# Designing a minibinder against a bacterial DUF2442 domain-containing protein

Target sequence: MNPRVKDVKPNQDYTITLTFDNNEVKIFDMKPYLNKGIFEELNDINLFNTVKPFLGSIQWKNGQDLCPDTLYLDSKSLTKVSS

Starting binder sequence: PSKLPLRIFRKRFLKEFKKRFDRLVEKNPDVSPKEAKRIKKDLIRIVNEYLDENGNPDEPPTEEQLRQLHDLLHQYAGPFFGPQAQFFPSHLVQ

Folding the sequences together gives this model.
Amino acid sequence: MNPRVKDVKPNQDYTITLTFDNNEVKIFDMKPYLNKGIFEELNDINLFNTVKPFLGSIQWKNGQDLCPDTLYLDSKSLTKVSS
Amino acid sequence: PSKLPLRIFRKRFLKEFKKRFDRLVEKNPDVSPKEAKRIKKDLIRIVNEYLDENGNPDEPPTEEQLRQLHDLLHQYAGPFFGPQAQFFPSHLVQ
Repeated sequence: MNPRVKDVKPNQDYTITLTFDNNEVKIFDMKPYLNKGIFEELNDINLFNTVKPFLGSIQWKNGQDLCPDTLYLDSKSLTKVSS
Repeated sequence: PSKLPLRIFRKRFLKEFKKRFDRLVEKNPDVSPKEAKRIKKDLIRIVNEYLDENGNPDEPPTEEQLRQLHDLLHQYAGPFFGPQAQFFPSHLVQ
């Protein structure tokens, strides 16, 4: 089972900083979703900024949510790891 | 989380779930009415079986039970609806 979201911070560039319950911090990019049906209203930054943690995932005021596995697998690490 | 006993919460949850599911299907022409009916029945069965096995009807649902329901519904519905699978009755659990 992938780690679950415990905290969320919306950013001004339509990305979301996610803190997972294993303490990983990752960035999820919502821009690809903003032209997709129910997510289109999140182009309103005031609505975008309503996001909060929800049952191991995230949810906006109007009820939009995402699959918790999608959030973990498609997010990118906040800090770049040098090899 | 809900403070209602699980037996009452389940009835309200399924009522709102069915309403949201029907709206989703109306907006999603790629899912046939026959497929939609089957998926709806399966999702209702998943909710009922989980709560029967893991819930006390006289106690409110726990956050872990609600998290597991959310996971199960997304896992089952994701292949059919993708990110548009928006039928979880979130207002009942906030």

All structures here are modeled, and each verdict on binding is a prediction drawn from the modeled interface's score, not a measurement.

## The binder's helices and C-terminal loop

How does E35L+G78Y+A85F+S90A compare with the starting binder? It comes out ahead in the prediction and becomes the parent, the design on which further substitutions are made. In helix 3, Y78 reaches target C67, which glycine did not. In the C-terminal loop, F85 rests against target D65 and forms a backbone-to-backbone hydrogen bond with it, while A90 stays against target F54 but gives up serine's hydrogen bond to target Q59. L35, in helix 2, makes no lasting contact. Added packing may outweigh the lost polar contacts, but no single substitution can take the credit.

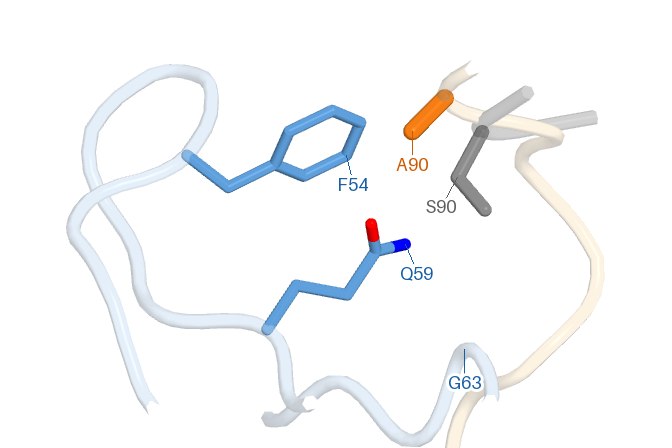
S90A near target F54, Q59 and G63, with the old side chain gray, the new one orange and target residues blue. In every panel, a dashed line is a polar contact in that particular model; the text goes by what most predictions agree on, which may be fewer bonds.

What does Q86L do in the same loop? It is superior by the score and is carried forward. Glutamine lay against target I38 and G63 and hydrogen-bonded to the backbone of target N62. Leucine keeps that packing and extends it to target Q64, while binder R23 takes up a bond to the N62 backbone and a salt bridge with target E41. A nonpolar side chain plausibly suits the surface of I38, with the polar partner served from elsewhere.

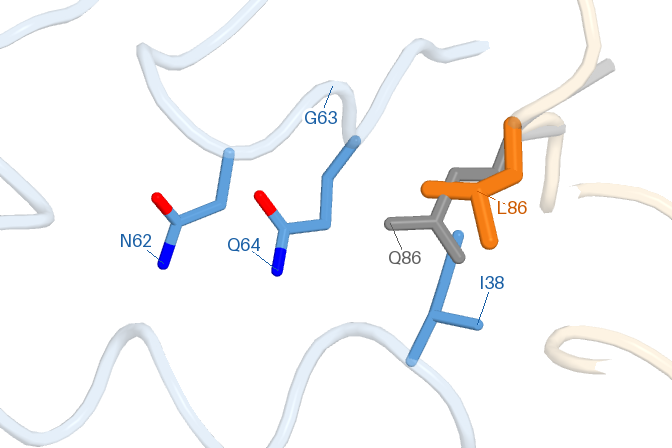
Q86L with target I38, N62, G63 and Q64.

How does the binder fare with R23L in helix 1 and R67V+D71W+H74D in helix 3? It falls far behind in the prediction, and the parent stays. The model cannot place this variant reliably, so only the old contacts are known. Binder R23 and D71 formed salt bridges with target E41 and R4, binder R67 lay against target L55, and binder H74 hydrogen-bonded to target D65 and L66. An aspartate at 74 might also repel D65.

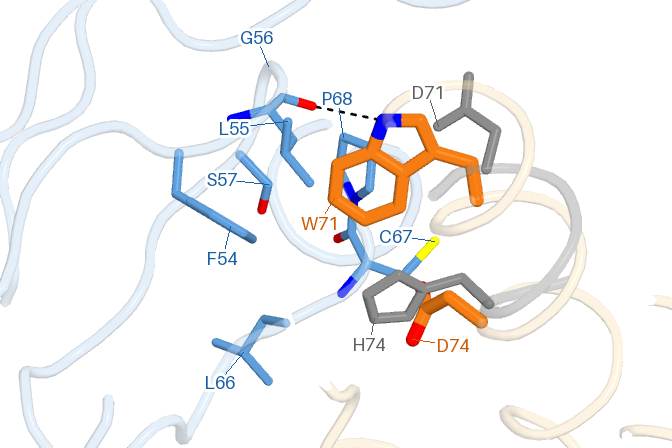
D71W+H74D with target L55, L66, C67 and P68 among the surrounding residues.

What happens when Q84N shortens a loop side chain by one methylene? The change is computed to be strongly unfavorable. Glutamine hydrogen-bonded to the backbone of target I38 and touched both I38 and F39, whereas asparagine keeps only F39. Binder R23 and H74 lose polar contacts as well. The shorter amide apparently cannot reach its partner, and the disturbance seems to spread.

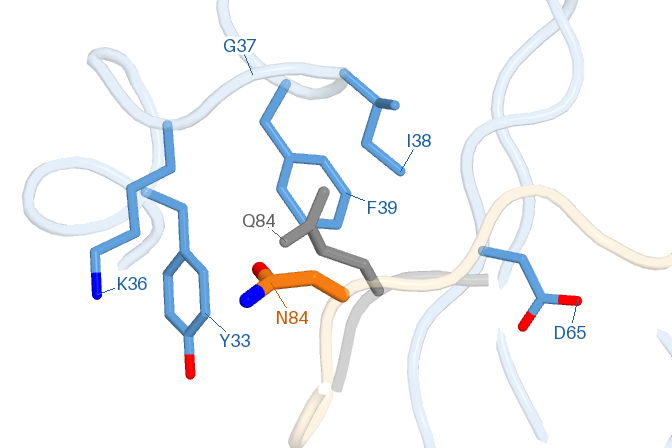
Q84N with target K36, G37, I38 and F39.

What is the effect of F13L+E26K+L51F+A77S, spread across all three helices? This variant is superior by the score and becomes the parent. None of these positions holds a steady contact with the target before or after, so contacts do not explain the gain. An effect on the binder's own packing or charge is possible.

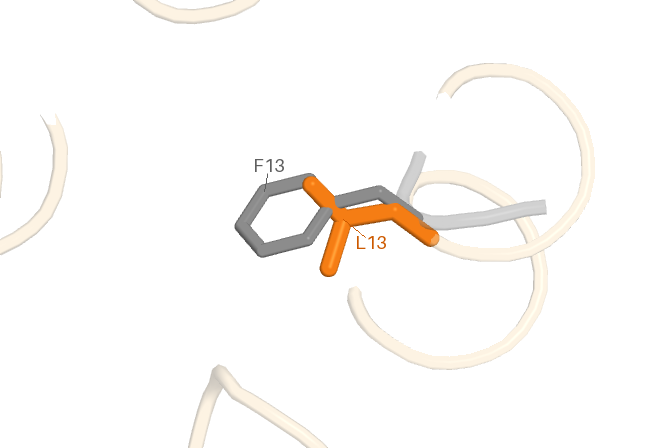
F13L, with no target residue close enough to be drawn.

## The surfaces around target L55, D65 and I38

How does the nonpolar set K27L+R67L+H70F+A90L perform? It is far inferior by the score, and no trustworthy bound arrangement emerges. In the parent, binder K27 lies against target G37 and I38, binder R67 meets target L55, and binder A90 grazes target F54 and Q59. Binder H70 both packs among target L55, D65 and P68 and hydrogen-bonds to D65. Phenylalanine cannot supply that bond, which is one possible cause.

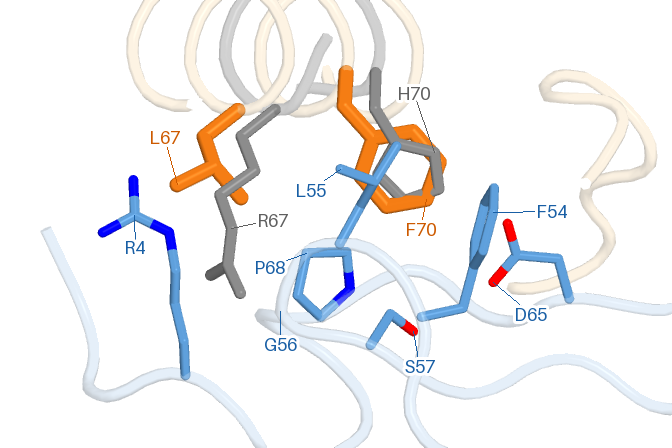
H70F+R67L with target R4, L55, D65 and P68.

What does the loop substitution P83M bring? It comes out behind in the prediction. Methionine keeps proline's contacts with target Y33, L66 and T70 and adds target F28 and F39. However, the backbone hydrogen bond to target C67 disappears, as does binder Y78's contact with that residue. Proline's rigid ring probably holds the loop in a shape that matters more than extra packing.

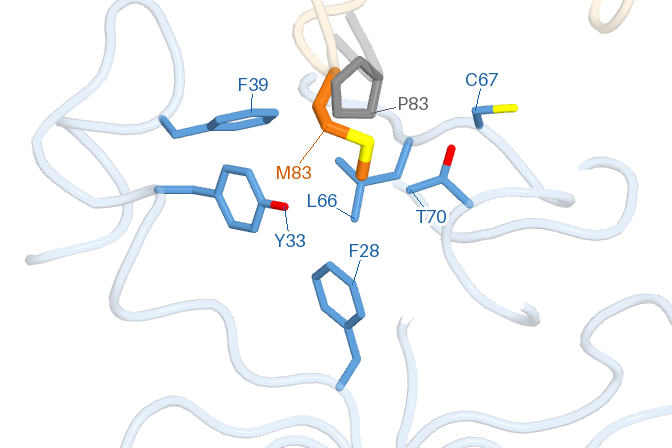
P83M with target F28, Y33, F39, L66, C67 and T70.

What follows from F85A, which restores the starting residue? The prediction is essentially unchanged, and the parent keeps F85. Alanine makes the same backbone hydrogen bond to target D65 and still rests against it. This position therefore seems to work through its main chain, with little need for the aromatic ring.

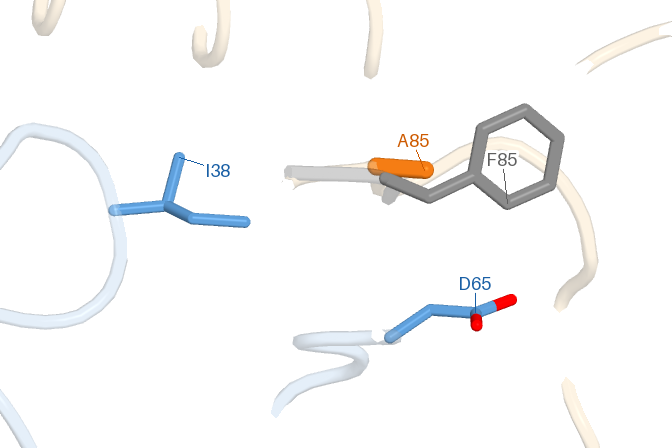
F85A with target I38 and D65.

How does R20S+K27R in helix 1 fare together with L86A+Q94N in the loop? The set is computed to be unfavorable. Binder R27 keeps its contacts with target G37 and I38 and adds salt bridges to target E40 and E41. Meanwhile, binder A86 only brushes the I38 patch that leucine covered, and S20 and N94 lose what were faint contacts. The new charge pairs may not make up for the lost packing.

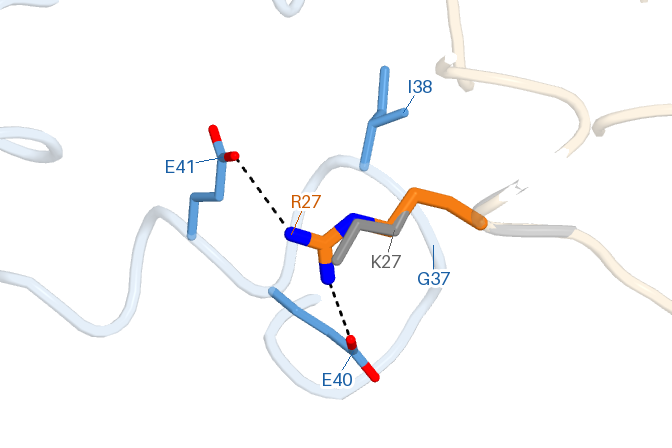
K27R with target G37, I38, E40 and E41.

What about K27L by itself? It is inferior by the score. Leucine touches target G37 and I38 just as lysine did, but binder L24 leaves I38 and binder R23 loses its bond to the target N62 backbone. Helix 1 may sit differently, and a positive charge may also be preferable near the target's acidic E40 and E41.

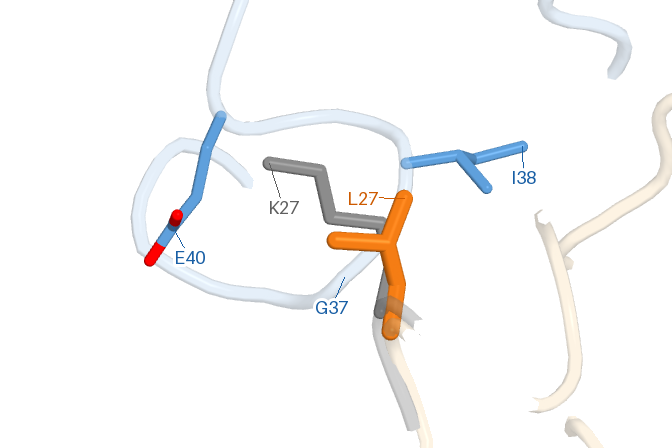
K27L with target G37, I38 and E40.

Where does K40L+R67M+F85I+L86Q place the binder? It lands behind the parent in the prediction. Binder L40, in helix 2, stays clear of the target, M67 adds target R4 to its L55 contact, and I85 keeps the hold on target D65. Binder Q86 regains its bond to target N62, while binder R23 loses its own and L24 leaves target I38. This fits the earlier preference for leucine at 86, without isolating it.

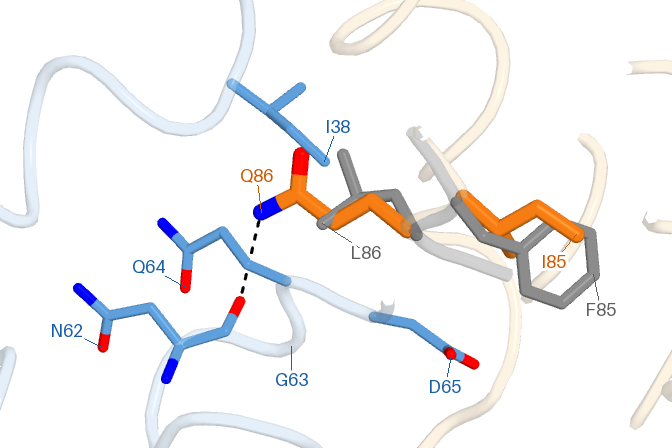
L86Q+F85I with target I38, N62, G63, Q64 and D65.

How does L24F+D71G+L86F+V93D turn out? It is computed to be unfavorable. Both new phenylalanines touch target I38, but binder K27 leaves target G37 and I38 for a salt bridge with E41, perhaps crowded out. Binder G71 cannot pair with target R4, and binder D93 loses valine's contact with target F54, a nonpolar ring poorly suited to a carboxylate. Any of these changes could contribute.

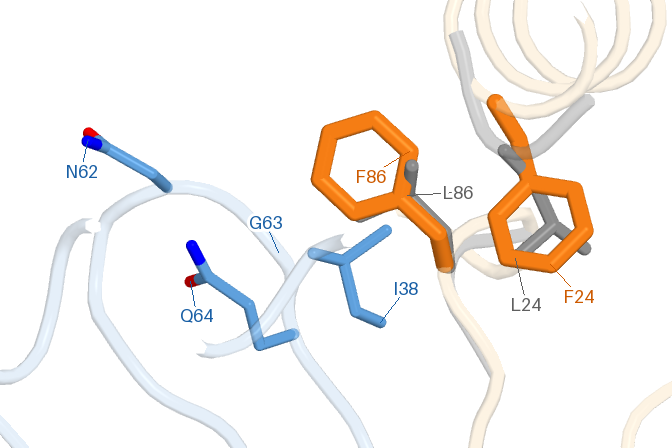
L86F+L24F with target I38, N62, G63 and Q64.

## The polar contacts and the target F54 patch

What results from R23M+D71Y+F85A+Q94F? The variant is inferior by the score, and by a wide margin. Binder M23 loses the bond to target N62 and Y71 loses the salt bridge to target R4, although F94 gains packing against target F54. Binder A85 keeps its backbone bond, while H74 and Y78 lose contacts along target L66 to P68. Since F85A alone was neutral, the lost polar anchors are likelier causes.

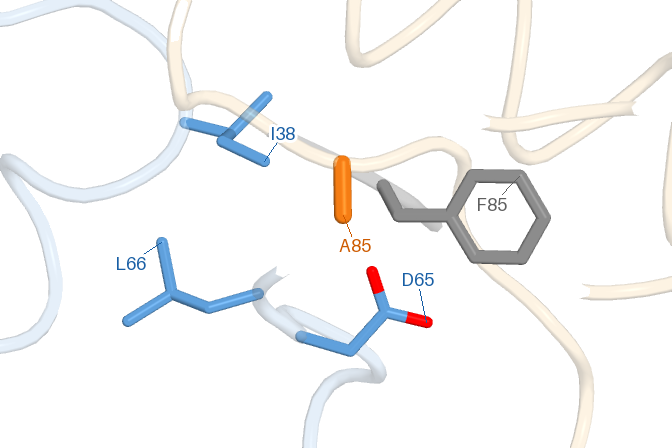
F85A with target I38, D65 and L66.

How is N28V+H70A+F85K+V93I judged? It comes out far behind in the prediction, with no dependable placement on the target. In the parent, binder N28, just past helix 1, skims target G37, F85 meets target D65, and V93 meets target F54. Alanine at 70 removes the histidine that bonds to D65. Both variants lacking H70 lose a reliable placement, which suggests its importance, though each carries other substitutions.

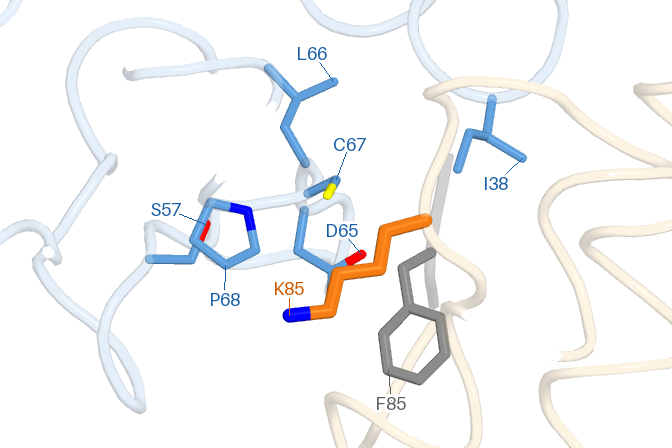
F85K with target I38, S57, D65, L66, C67 and P68.

What does R23N+N28R+L86M+V93Q do? It is computed to be highly unfavorable. Binder M86 and Q93 preserve their predecessors' packing, but N23 no longer reaches target N62 and R28 finds no steady partner. Binder K27 also leaves target I38, and binder Q84 loses its bond to that residue's backbone. That bond also vanished with Q84N, so a loosened grip around I38 may explain the large drop.

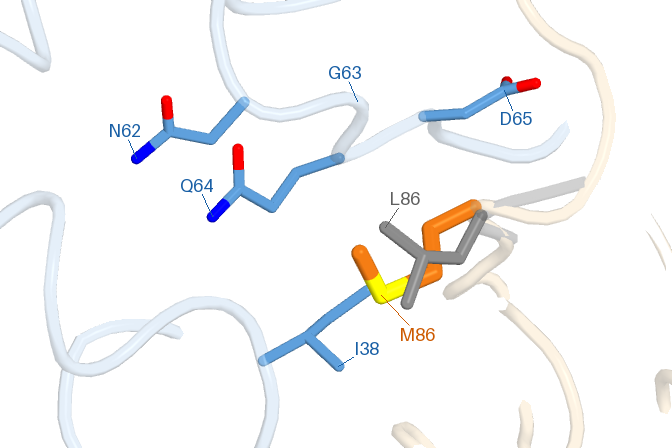
L86M with target I38, N62, G63, Q64 and D65.

How does E63D+L66S in helix 3 combine with F85L+A90Q in the loop? The combination is inferior by the score. Binder Q90 packs against target F54 and hydrogen-bonds to target Q59, and L85 retains the contacts with target D65. Binder D63 loses a slight touch on target L55, while S66 still meets it. The contacts offer no clear explanation, though a small polar serine probably covers L55 less well than leucine.

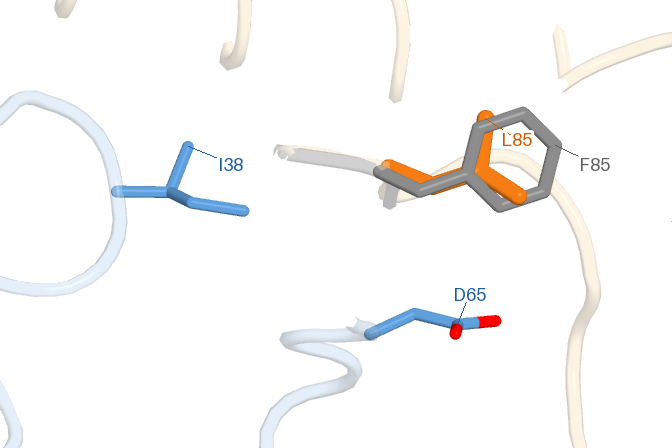
F85L with target I38 and D65.

What does D71Y do on its own? It comes out behind in the prediction. Tyrosine touches target M1, P68 and D69 and hydrogen-bonds to D69, but gives up the salt bridge with target R4. Because nothing else is substituted, this is good reason to infer that the charge pair is worth more than the ring's broader contact.

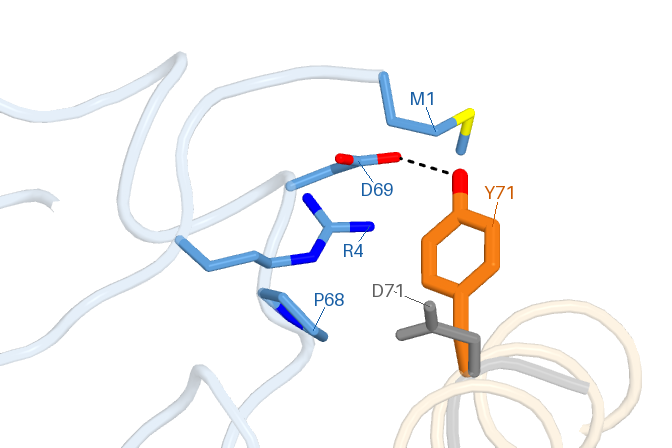
D71Y with target M1, R4, P68 and D69.

What is the outcome of D71G+Y78I+Q84E+F88Y? It is far inferior by the score. Binder G71 abandons target R4, and I78 hardly reaches target C67. Binder Y88 preserves phenylalanine's contacts, and E84 keeps glutamine's, including the bond to the target I38 backbone. Placing a charge against target I38 and F39 could still be costly, adding to the losses in helix 3.

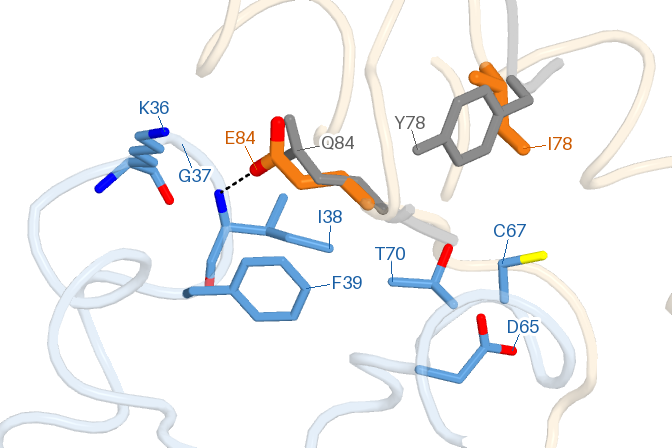
Q84E+Y78I with target I38, F39, D65 and C67.

How does R67L+P83Y+F88L+V93I compare with the parent? It is computed to be much less favorable. Binder L67 still meets target L55 and I93 newly reaches it, but L88 loses it while keeping target F54. Binder Y83 drops the backbone bond to target C67, and binder H74 loses its bond to target L66. The C67 bond also disappeared with methionine at 83, again suggesting that proline sets the loop's shape.

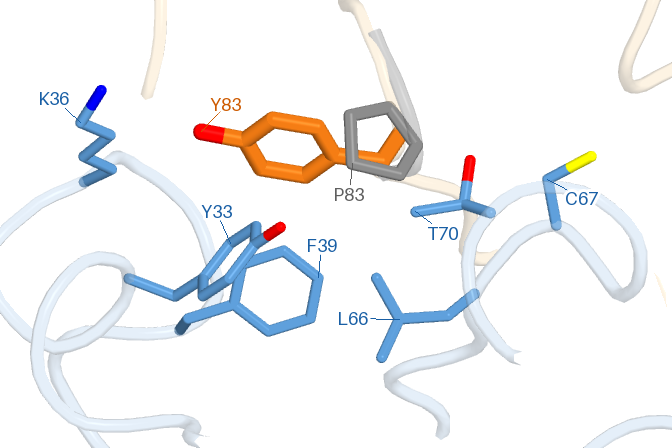
P83Y with target Y33, F39, L66, C67 and T70.

## What this target wants from a binder

The best design carries E35L+G78Y+A85F+S90A, Q86L and F13L+E26K+L51F+A77S. It comes out far ahead of the starting binder in the prediction, with a confidently modeled interface.

Final binder sequence: PSKLPLRIFRKRLLKEFKKRFDRLVKKNPDVSPKLAKRIKKDLIRIVNEYFDENGNPDEPPTEEQLRQLHDLLHQYSYPFFGPQFLFFPAHLVQ

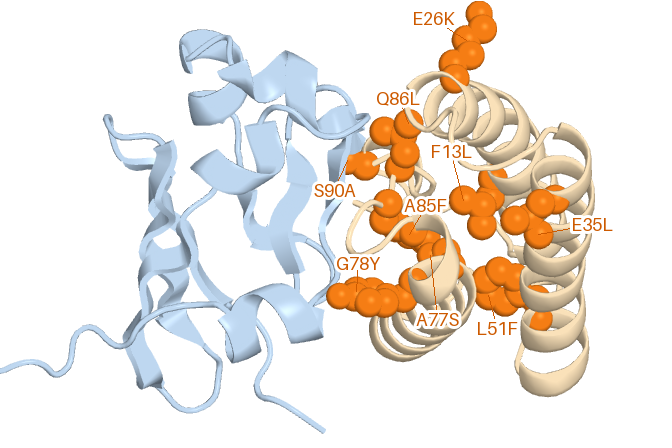
The final complex, with the target pale blue, the binder pale orange and side chains that differ from the start as orange spheres.

In the binder's loop, the predictions favor proline at 83 for the backbone bond to target C67, glutamine at 84 to reach the target I38 backbone, and leucine at 86 against I38. Position 85 bonds to target D65 through its main chain and accepts alanine as readily as phenylalanine. Binder F88 and V93 provide nonpolar cover for target F54, though neither was tested alone.

In helix 3, the predictions favor aspartate at 71 opposite target R4. Less directly, they support histidines at 70 and 74 for bonding to target D65, with L66 and R67 against target L55 and Y78 against target C67. In helix 1, they favor lysine over leucine at 27 and support keeping R23 for target N62 and L24 for target I38.

The predictions argue against shortening binder Q84, replacing P83, or trading these polar anchors for nonpolar bulk. A side chain that touches more of the target can still come out behind when a well-placed hydrogen bond or salt bridge is lost.